Q: The target is AP-4-A phosphorylase from unclassified Candidatus Cloacimonadota: MNCPFCQIPEDKIIGENQHFFAIWDIHPISQGHCLIISKRHVEDFFALTPEEASSLHELAQETRELLAAKYQPKGFNLLMNCGASAGQSVFHFHLHIMPSYGGVMSGLKNIGRSLMQKFSGAL

The starting antibody Fv is: VH: EVQLQQSGPELVKPGASVKISCKASGYTLTRLSINWMKQSPEKSLEWIGEIKMATGETTDNQKFKAKATLTVDKSSSTAYMQLKSLTSEDSAVYYCARGGYRYWGQGTSVTVSS VL: DIVLTQSPASLAVSLGQRATISCRASESFTIDDIEYFQWYQQKPGQPPKVLIYAFVVRISGVPARFSGSGSGTDFSLNIHPVEEDDIAMYFCQQSEKKPHTFGGGTKLEIK

The two are predicted to dock like this:
Amino acid sequence: MNCPFCQIPEDKIIGENQHFFAIWDIHPISQGHCLIISKRHVEDFFALTPEEASSLHELAQETRELLAAKYQPKGFNLLMNCGASAGQSVFHFHLHIMPSYGGVMSGLKNIGRSLMQKFSGAL
Amino acid sequence: EVQLQQSGPELVKPGASVKISCKASGYTLTRLSINWMKQSPEKSLEWIGEIKMATGETTDNQKFKAKATLTVDKSSSTAYMQLKSLTSEDSAVYYCARGGYRYWGQGTSVTVSS
Amino acid sequence: DIVLTQSPASLAVSLGQRATISCRASESFTIDDIEYFQWYQQKPGQPPKVLIYAFVVRISGVPARFSGSGSGTDFSLNIHPVEEDDIAMYFCQQSEKKPHTFGGGTKLEIK
Repeated sequence: MNCPFCQIPEDKIIGENQHFFAIWDIHPISQGHCLIISKRHVEDFFALTPEEASSLHELAQETRELLAAKYQPKGFNLLMNCGASAGQSVFHFHLHIMPSYGGVMSGLKNIGRSLMQKFSGAL
Repeated sequence: EVQLQQSGPELVKPGASVKISCKASGYTLTRLSINWMKQSPEKSLEWIGEIKMATGETTDNQKFKAKATLTVDKSSSTAYMQLKSLTSEDSAVYYCARGGYRYWGQGTSVTVSS
Repeated sequence: DIVLTQSPASLAVSLGQRATISCRASESFTIDDIEYFQWYQQKPGQPPKVLIYAFVVRISGVPARFSGSGSGTDFSLNIHPVEEDDIAMYFCQQSEKKPHTFGGGTKLEIK
């Protein structure tokens, strides 16, 4: 079985801790769009242990600080697709962190469009 | 948990060679890189080189190219550094670390004495 | 090679005071490369431990009394208030370009 998130080269990693690593999304919907990916091959958020959930939160905080230092976003959207009907195309846990630089309505429209384009190509 | 376990201390004579190991265990990404560092008694750290576990491809610091040879055994997830033609200047603590430098081995002391 | 020049080489600070350690790079970091700069703490007999990367980003679990600042070529690690547990060597490092290089280190002591 050839999981793309099990094959990520180490030189793509922008941060990591015991259970997770972060990379830039190759098709970003906003500047600084990144993924936090589990080291263990599990399908989605509901398969994480409580220790893993705590580790996820810790790395998300570090990643937010990195994005703040680089790009000074106004806010963030966090997205986890769980299941094919919700748009999951890679069945290895990943959290999208998507910086926002505009108002709430502007950010929501951009995310909706970008996710439609991104996931329709993966289907 | 991610761990890098290095081989134990070495006491060797001038002119000899030594081979230090660094075994990776835990949740390990494929395409892992191992970096090697020398820390002399004056506490300065020097990067020796990098080896990619999947391919054995190396990038060596020119300063150490004649001194150190990096290799891997993929089946055991172990990286090796061989130091050749040892002199007292090679006495140091040697570290391995993953790319990203979040995980370091415990260090291997090499003492070269006559 | 990118040279990192740390100062001071040795620093003695009273408990509760501020310690400031400087690192100057021979080449400037751009915004795309800041994640390739790190500050380490090293206690005797132990490997270095990352405290801060990208000049300012504290690793999870590192106390808030550690902070980083800087841009371009000039960077600082601040420890305030200094505690007994902070007695250690401190190093800066760049991993943007090979060979990866380290600062010469700063020994922090309590006076």

A: All structures here are computed models, and the binding outcomes are predictions drawn from them, not measurements.

Q: Numbering each chain sequentially, with target residues unprefixed, what comes of heavy-chain (H:) leucine 32 to serine with light-chain (L:) valine 57 to isoleucine?

A: H:Leu32 grazes Glu10, while L:Val57 rests against Glu62, Glu65 and Leu66. The pair is computed to be strongly unfavorable, so the start remains the reference. No reliable binding pose emerges; isoleucine may crowd the target helix, but either edit could be responsible.

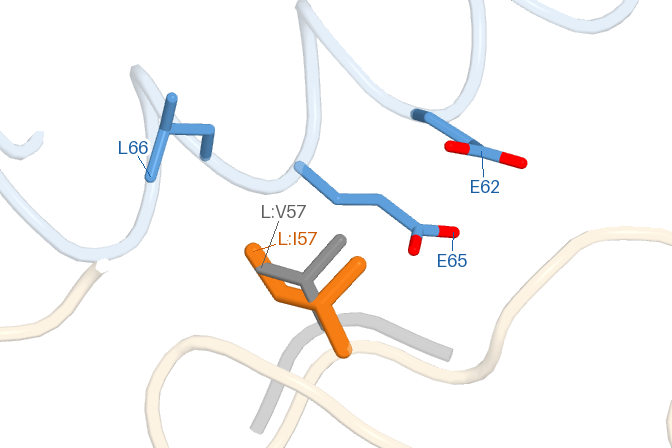
L: valine 57 to isoleucine beside Glu62, Glu65 and Leu66, with the old side chain gray, the new one orange and target residues blue. Only one of the repeated predictions is pictured each time, with dashes for its possible hydrogen bonds; the text counts only contacts that most of the models share.

Q: What about H: tyrosine 103 to aspartate, L: isoleucine 31 to valine, L: isoleucine 34 to valine and L: serine 60 to arginine?

A: H:Tyr103 hydrogen-bonds to the Asn17 and Gln18 backbone, both isoleucines touch Lys70, and L:Ser60 meets Glu58 and Glu62. The predicted effect is very negative. The docking is uncertain, leaving no contacts to explain why.

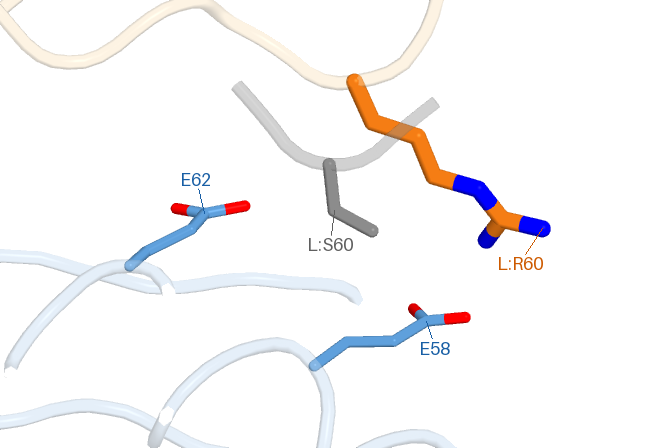
L: serine 60 to arginine near Glu58 and Glu62.

Q: And H: leucine 29 to glutamine?

A: This CDR-H1 leucine lies against Ile13 and Phe21. Predicted affinity hardly moves, and the reference stays. Glutamine contacts Lys39 and Arg40 instead, while H:Thr30 takes over at Phe21, perhaps compensating.

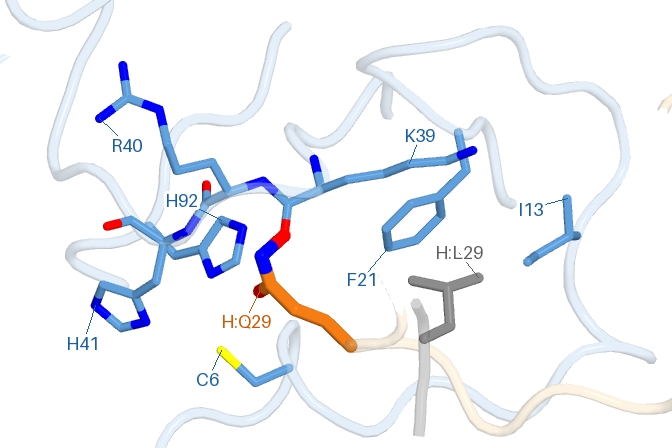
H: leucine 29 to glutamine among Ile13, Phe21, Lys39 and Arg40.

Q: How about H: tyrosine 27 to glutamate, H: serine 33 to glutamate, L: aspartate 32 to tyrosine and L: tyrosine 53 to phenylalanine?

A: H:Tyr27 touches Lys39 and L:Tyr53 touches Leu66; the backbones of H:Ser33 and L:Asp32 bond to Glu10 and Lys70, respectively. The variant underperforms severely in silico. It has no dependable pose, though added negative charge near Glu10 is one possible cause.

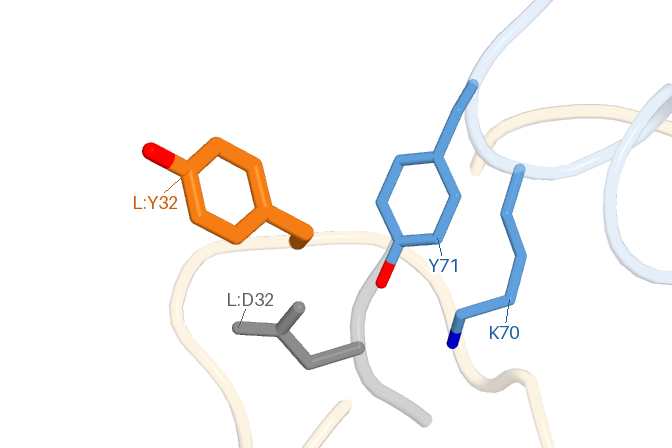
L: aspartate 32 to tyrosine near Lys70 and Tyr71, with the variant overlaid on the reference pose.

Q: What does H: arginine 102 to lysine do?

A: This CDR-H3 arginine bonds to the Glu16 backbone and forms a salt bridge with Glu62. The edit is expected to reduce affinity. Lysine keeps the same contacts, so they don't explain the drop; arginine's broad, flat guanidinium group may span these partners better.

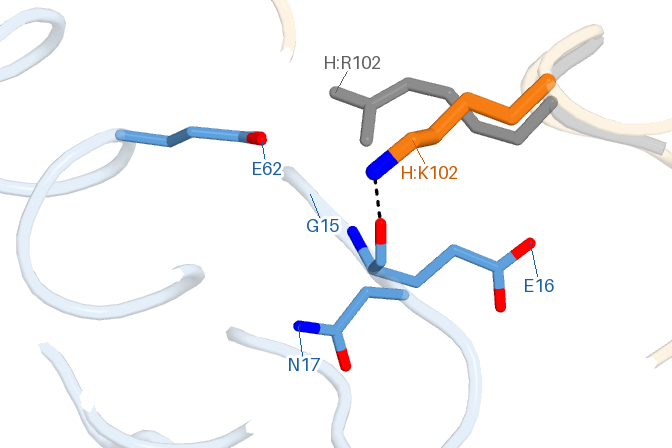
H: arginine 102 to lysine with Glu16, Asn17 and Glu62.

Q: And H: leucine 29 to methionine with L: isoleucine 59 to methionine?

A: H:Leu29 contacts Ile13 and Phe21, and L:Ile59 brushes Glu62. This is expected to be a weaker binder. The methionines preserve those contacts, but H:Arg102 loses its Glu16 backbone bond and L:Ser60 leaves Glu58, which may outweigh new packing elsewhere.

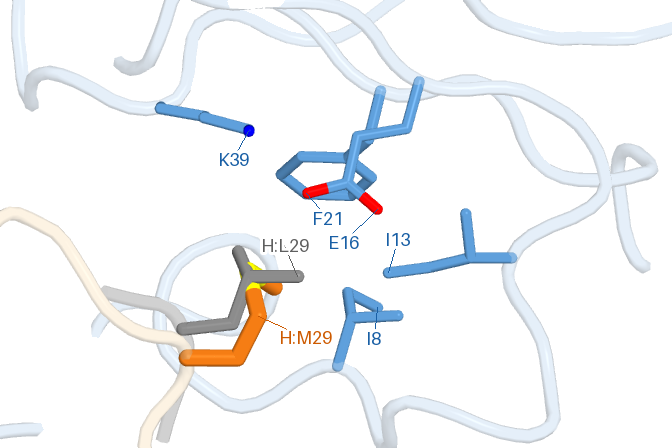
H: leucine 29 to methionine beside Ile13 and Phe21.

Q: What happens with H: glycine 100 to arginine?

A: This CDR-H3 glycine has no lasting target contact. The edit is computed to be favorable and enters the reference. Arginine hydrogen-bonds to the Ile13 backbone, and L:Asp32 gains a salt bridge with Lys70. A long, positive side chain plausibly suits the space near acidic Glu10 and Glu16.

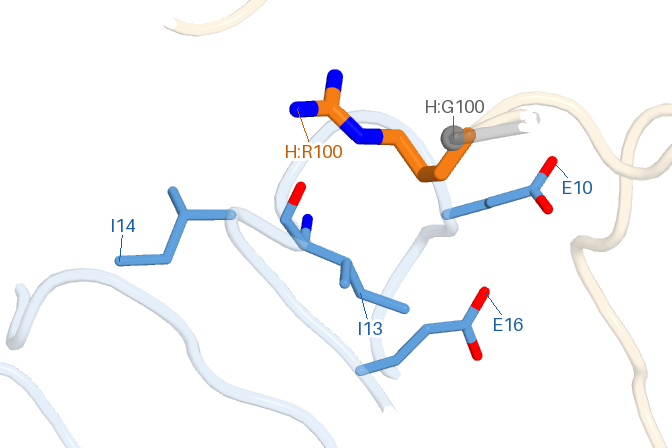
H: glycine 100 to arginine near Glu10, Ile13 and Glu16.

Q: What of H: threonine 30 to valine, H: tyrosine 103 to phenylalanine, L: tyrosine 53 to aspartate and L: alanine 54 to leucine?

A: H:Thr30 hydrogen-bonds to Gln7, H:Tyr103 to the Asn17 and Gln18 backbone, and framework L:Tyr53 to Glu62; L:Ala54 skims Leu66. The predicted effect is strongly negative. Those hydrogen bonds vanish, probably costing more than L:Leu54 gains against Leu66, and aspartate may repel Glu62.

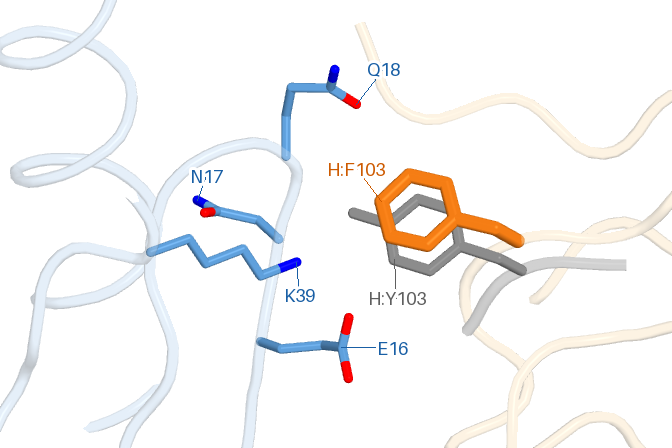
H: tyrosine 103 to phenylalanine beside Glu16, Asn17 and Gln18.

Q: And H: arginine 98 to lysine?

A: H:Arg98 forms salt bridges with Glu10 and Glu16, close to the like-charged Lys39. The edit is computed to be about neutral and is not kept. Lysine maintains the bridges, suggesting that charge matters more than shape here.

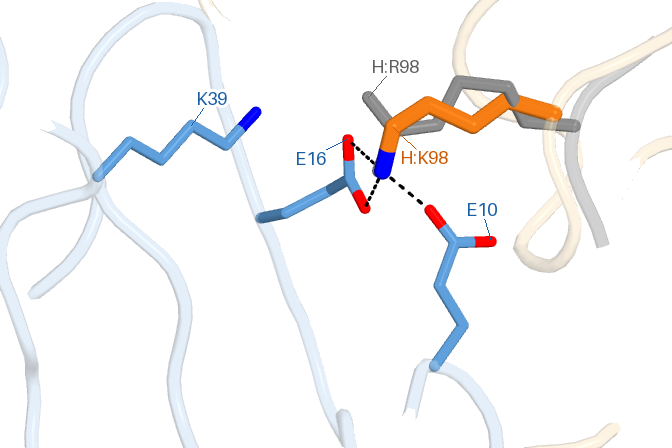
H: arginine 98 to lysine among Glu10, Glu16 and Lys39.

Q: How do H: serine 33 to arginine, H: glycine 99 to serine, L: isoleucine 31 to histidine and L: tyrosine 36 to arginine fare?

A: H:Ser33 bonds through its backbone to Glu10, which H:Gly99 only grazes. L:Ile31 holds Lys70, and L:Tyr36 has no stable partner. The variant outperforms in silico and becomes the reference.

H:Arg33 forms a salt bridge with Asp11, H:Ser99 hydrogen-bonds to Glu10, and L:Arg36 bonds to the Asp11 and Ile13 backbone. L:His31 lets go, but the L:Asp33 backbone picks up Lys70. Added donors and positive charge likely suit this acidic patch, though no single edit can be credited.

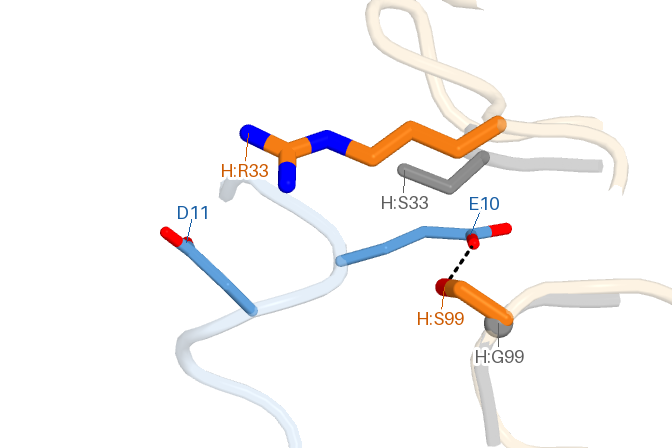
H: serine 33 to arginine and H: glycine 99 to serine beside Glu10 and Asp11.

Q: What about H: leucine 32 to phenylalanine, H: arginine 98 to glycine, H: tyrosine 103 to valine and L: tyrosine 53 to glycine?

A: H:Leu32 brushes Glu10, H:Arg98 pairs with Glu10 and Glu16, H:Tyr103 bonds to Asn17 and Gln18, and L:Tyr53 covers Gly15 and Glu62. These edits are expected to reduce affinity sharply. None of the replacements holds a steady contact, the smaller ones presumably falling short.

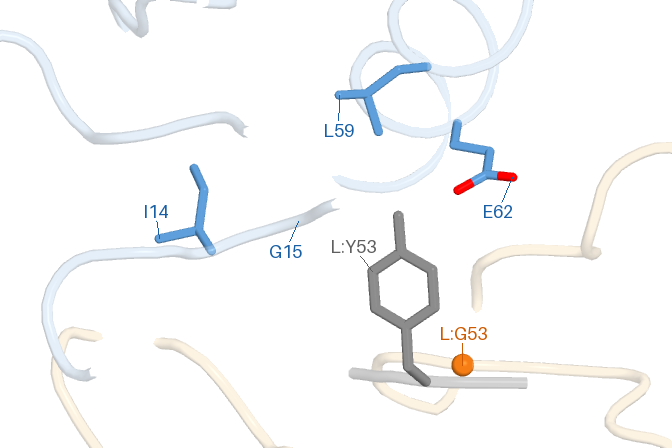
L: tyrosine 53 to glycine near Ile14, Gly15, Leu59 and Glu62.

Q: And H: tyrosine 27 to tryptophan, H: arginine 31 to tyrosine, H: arginine 102 to lysine and H: tyrosine 103 to phenylalanine?

A: H:Tyr27 touches Lys39, H:Arg31 touches Pro9, H:Arg102 links Glu16 with Glu62, and H:Tyr103 bonds to Asn17 and Gln18. The combination is computed to be unfavorable. Lysine keeps the link, but the new aromatics make little or no contact. Losing the H:Tyr103 hydroxyl may contribute, as may the lysine, already unfavorable alone.

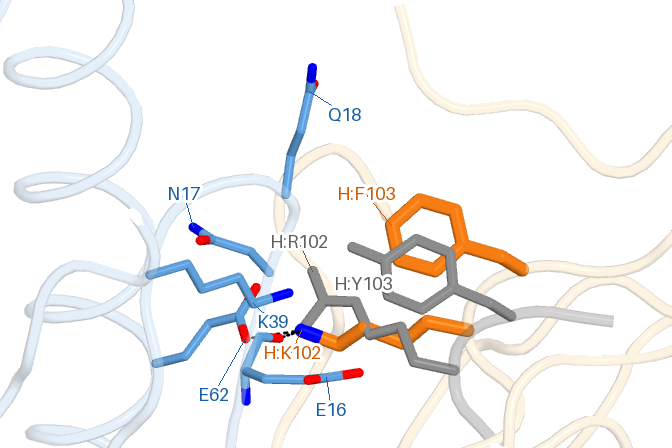
H: arginine 102 to lysine and H: tyrosine 103 to phenylalanine with Glu16, Asn17, Gln18 and Glu62.

Q: What follows from H: arginine 102 to tyrosine, L: arginine 36 to asparagine, L: valine 57 to isoleucine and L: serine 60 to tyrosine?

A: H:Arg102, L:Val57 and L:Ser60 converge on Glu62, while L:Arg36 bonds to Asp11 and Ile13. This is expected to be a far weaker binder. It cannot be placed with confidence; lost charge and extra bulk around Glu62 are plausible causes.

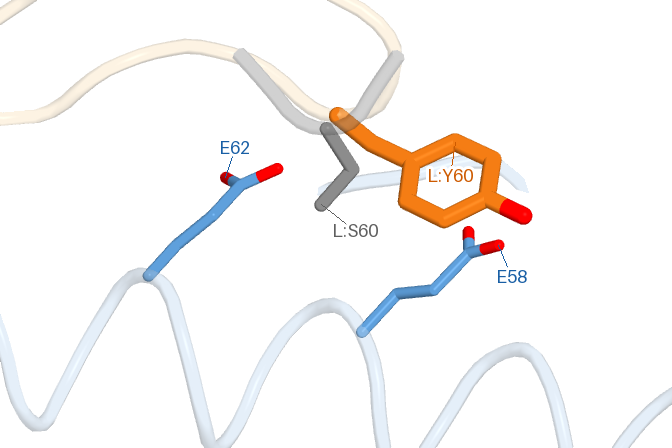
L: serine 60 to tyrosine near Glu58 and Glu62, with the variant superposed on the reference pose.

Q: How about H: arginine 31 to aspartate with L: phenylalanine 37 to leucine?

A: H:Arg31 leans on Pro9, and L:Phe37 makes no persistent target contact. The predicted effect is positive, and both edits join the reference. Aspartate only skims Ile8 and Glu10, leucine stays off the target, and L:Asp33 gains packing against Lys70. These contacts explain little; the loops may settle differently.

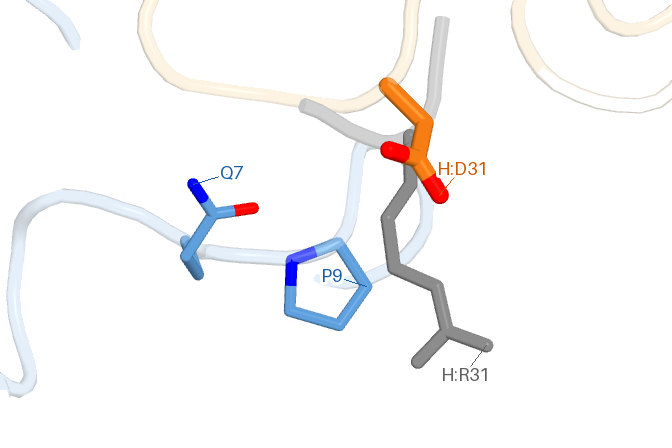
H: arginine 31 to aspartate beside Gln7 and Pro9.

Q: And H: arginine 100 to histidine, L: aspartate 33 to methionine, L: isoleucine 34 to tryptophan and L: valine 56 to arginine?

A: H:Arg100 lies along Ile13 and Glu16, and L:Asp33 bonds to Lys70 and Tyr71. L:Ile34 nestles among Ile14, Trp24 and Leu66, with L:Val56 on Leu66 and Ala69. The variant greatly underperforms in silico. Much packing survives, but the Tyr71 hydrogen bond goes, L:Arg56 misses Leu66, and L:Asp32 releases Trp24. Bulkier residues may displace the light-chain loops.

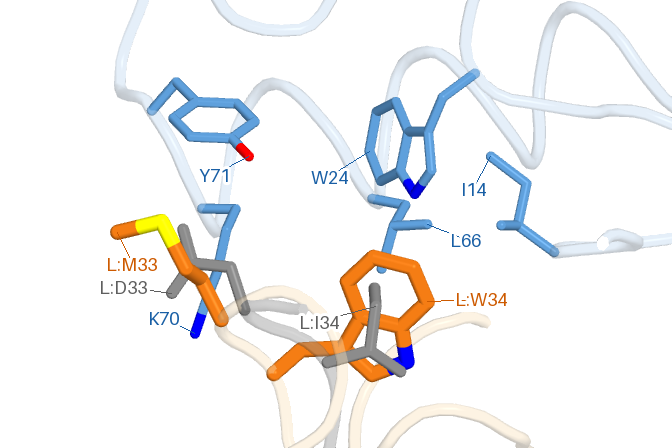
L: isoleucine 34 to tryptophan and L: aspartate 33 to methionine near Ile14, Trp24, Leu66, Lys70 and Tyr71, with the reference overlaid on the variant's pose.

Q: What of H: arginine 33 to lysine with L: isoleucine 59 to valine?

A: In this reference, H:Arg33 bonds to Glu10 through its backbone, and L:Ile59 scarcely reaches Glu62. Expected affinity is essentially unchanged, so the reference stands. The contacts persist, probably because they depend little on the side chains.

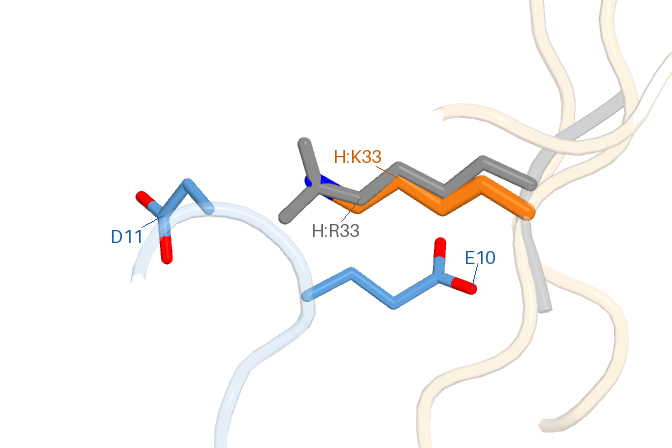
H: arginine 33 to lysine near Glu10 and Asp11.

Q: And H: threonine 30 to glutamine with L: valine 57 to arginine?

A: H:Thr30 now lacks a steady partner, while L:Val57 sits against Glu62 and Leu66. The pair is computed to be highly unfavorable. No convincing complex forms; like isoleucine, arginine may be too large here, although neither appears alone.

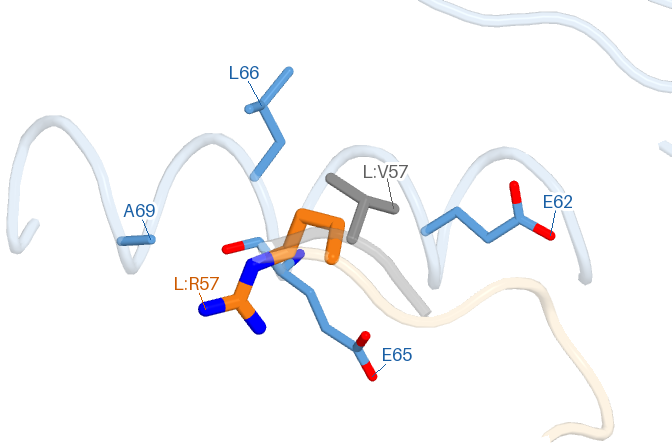
L: valine 57 to arginine beside Glu62, Glu65, Leu66 and Ala69.

Q: Which design is best overall?

A: The current reference, expected to be a far stronger binder than the start. It carries H:Asp31, H:Arg33, H:Ser99, H:Arg100, L:His31, L:Arg36 and L:Leu37: VH: EVQLQQSGPELVKPGASVKISCKASGYTLTDLRINWMKQSPEKSLEWIGEIKMATGETTDNQKFKAKATLTVDKSSSTAYMQLKSLTSEDSAVYYCARSRYRYWGQGTSVTVSS VL: DIVLTQSPASLAVSLGQRATISCRASESFTHDDIERLQWYQQKPGQPPKVLIYAFVVRISGVPARFSGSGSGTDFSLNIHPVEEDDIAMYFCQQSEKKPHTFGGGTKLEIK

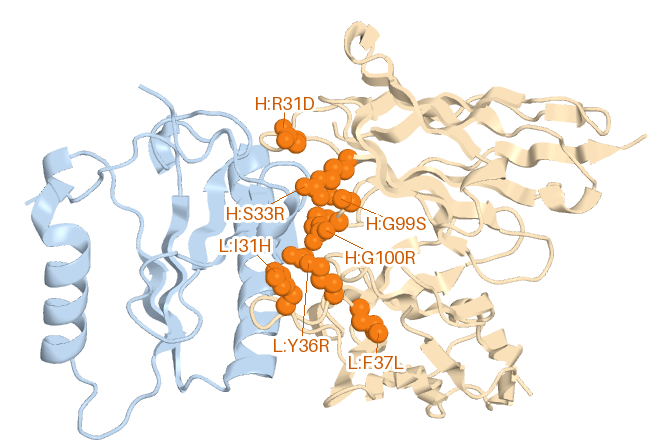
The final complex, with the target pale blue, the binder pale orange and side chains that differ from the start as orange spheres.

Q: What does this target want from a binder?

A: The predictions favor positive charge and hydrogen-bond donors facing the stretch from Glu10 to Glu16. Single edits support H:Arg100, H:Arg102 over lysine, and either H:Arg98 or H:Lys98. H:Arg33, H:Ser99 and L:Arg36 have support only as part of a group.

Less directly, they favor hydroxyl-bearing rings at H:Tyr103 and L:Tyr53, a polar L:Asp33 for Tyr71, compact hydrophobic L:Ile34, L:Val56 and L:Val57 around Leu66, and a small L:Ser60 beside Glu62. They disfavor combinations that strip away those hydrogen bonds or add bulk at L:Val57 and L:Ser60.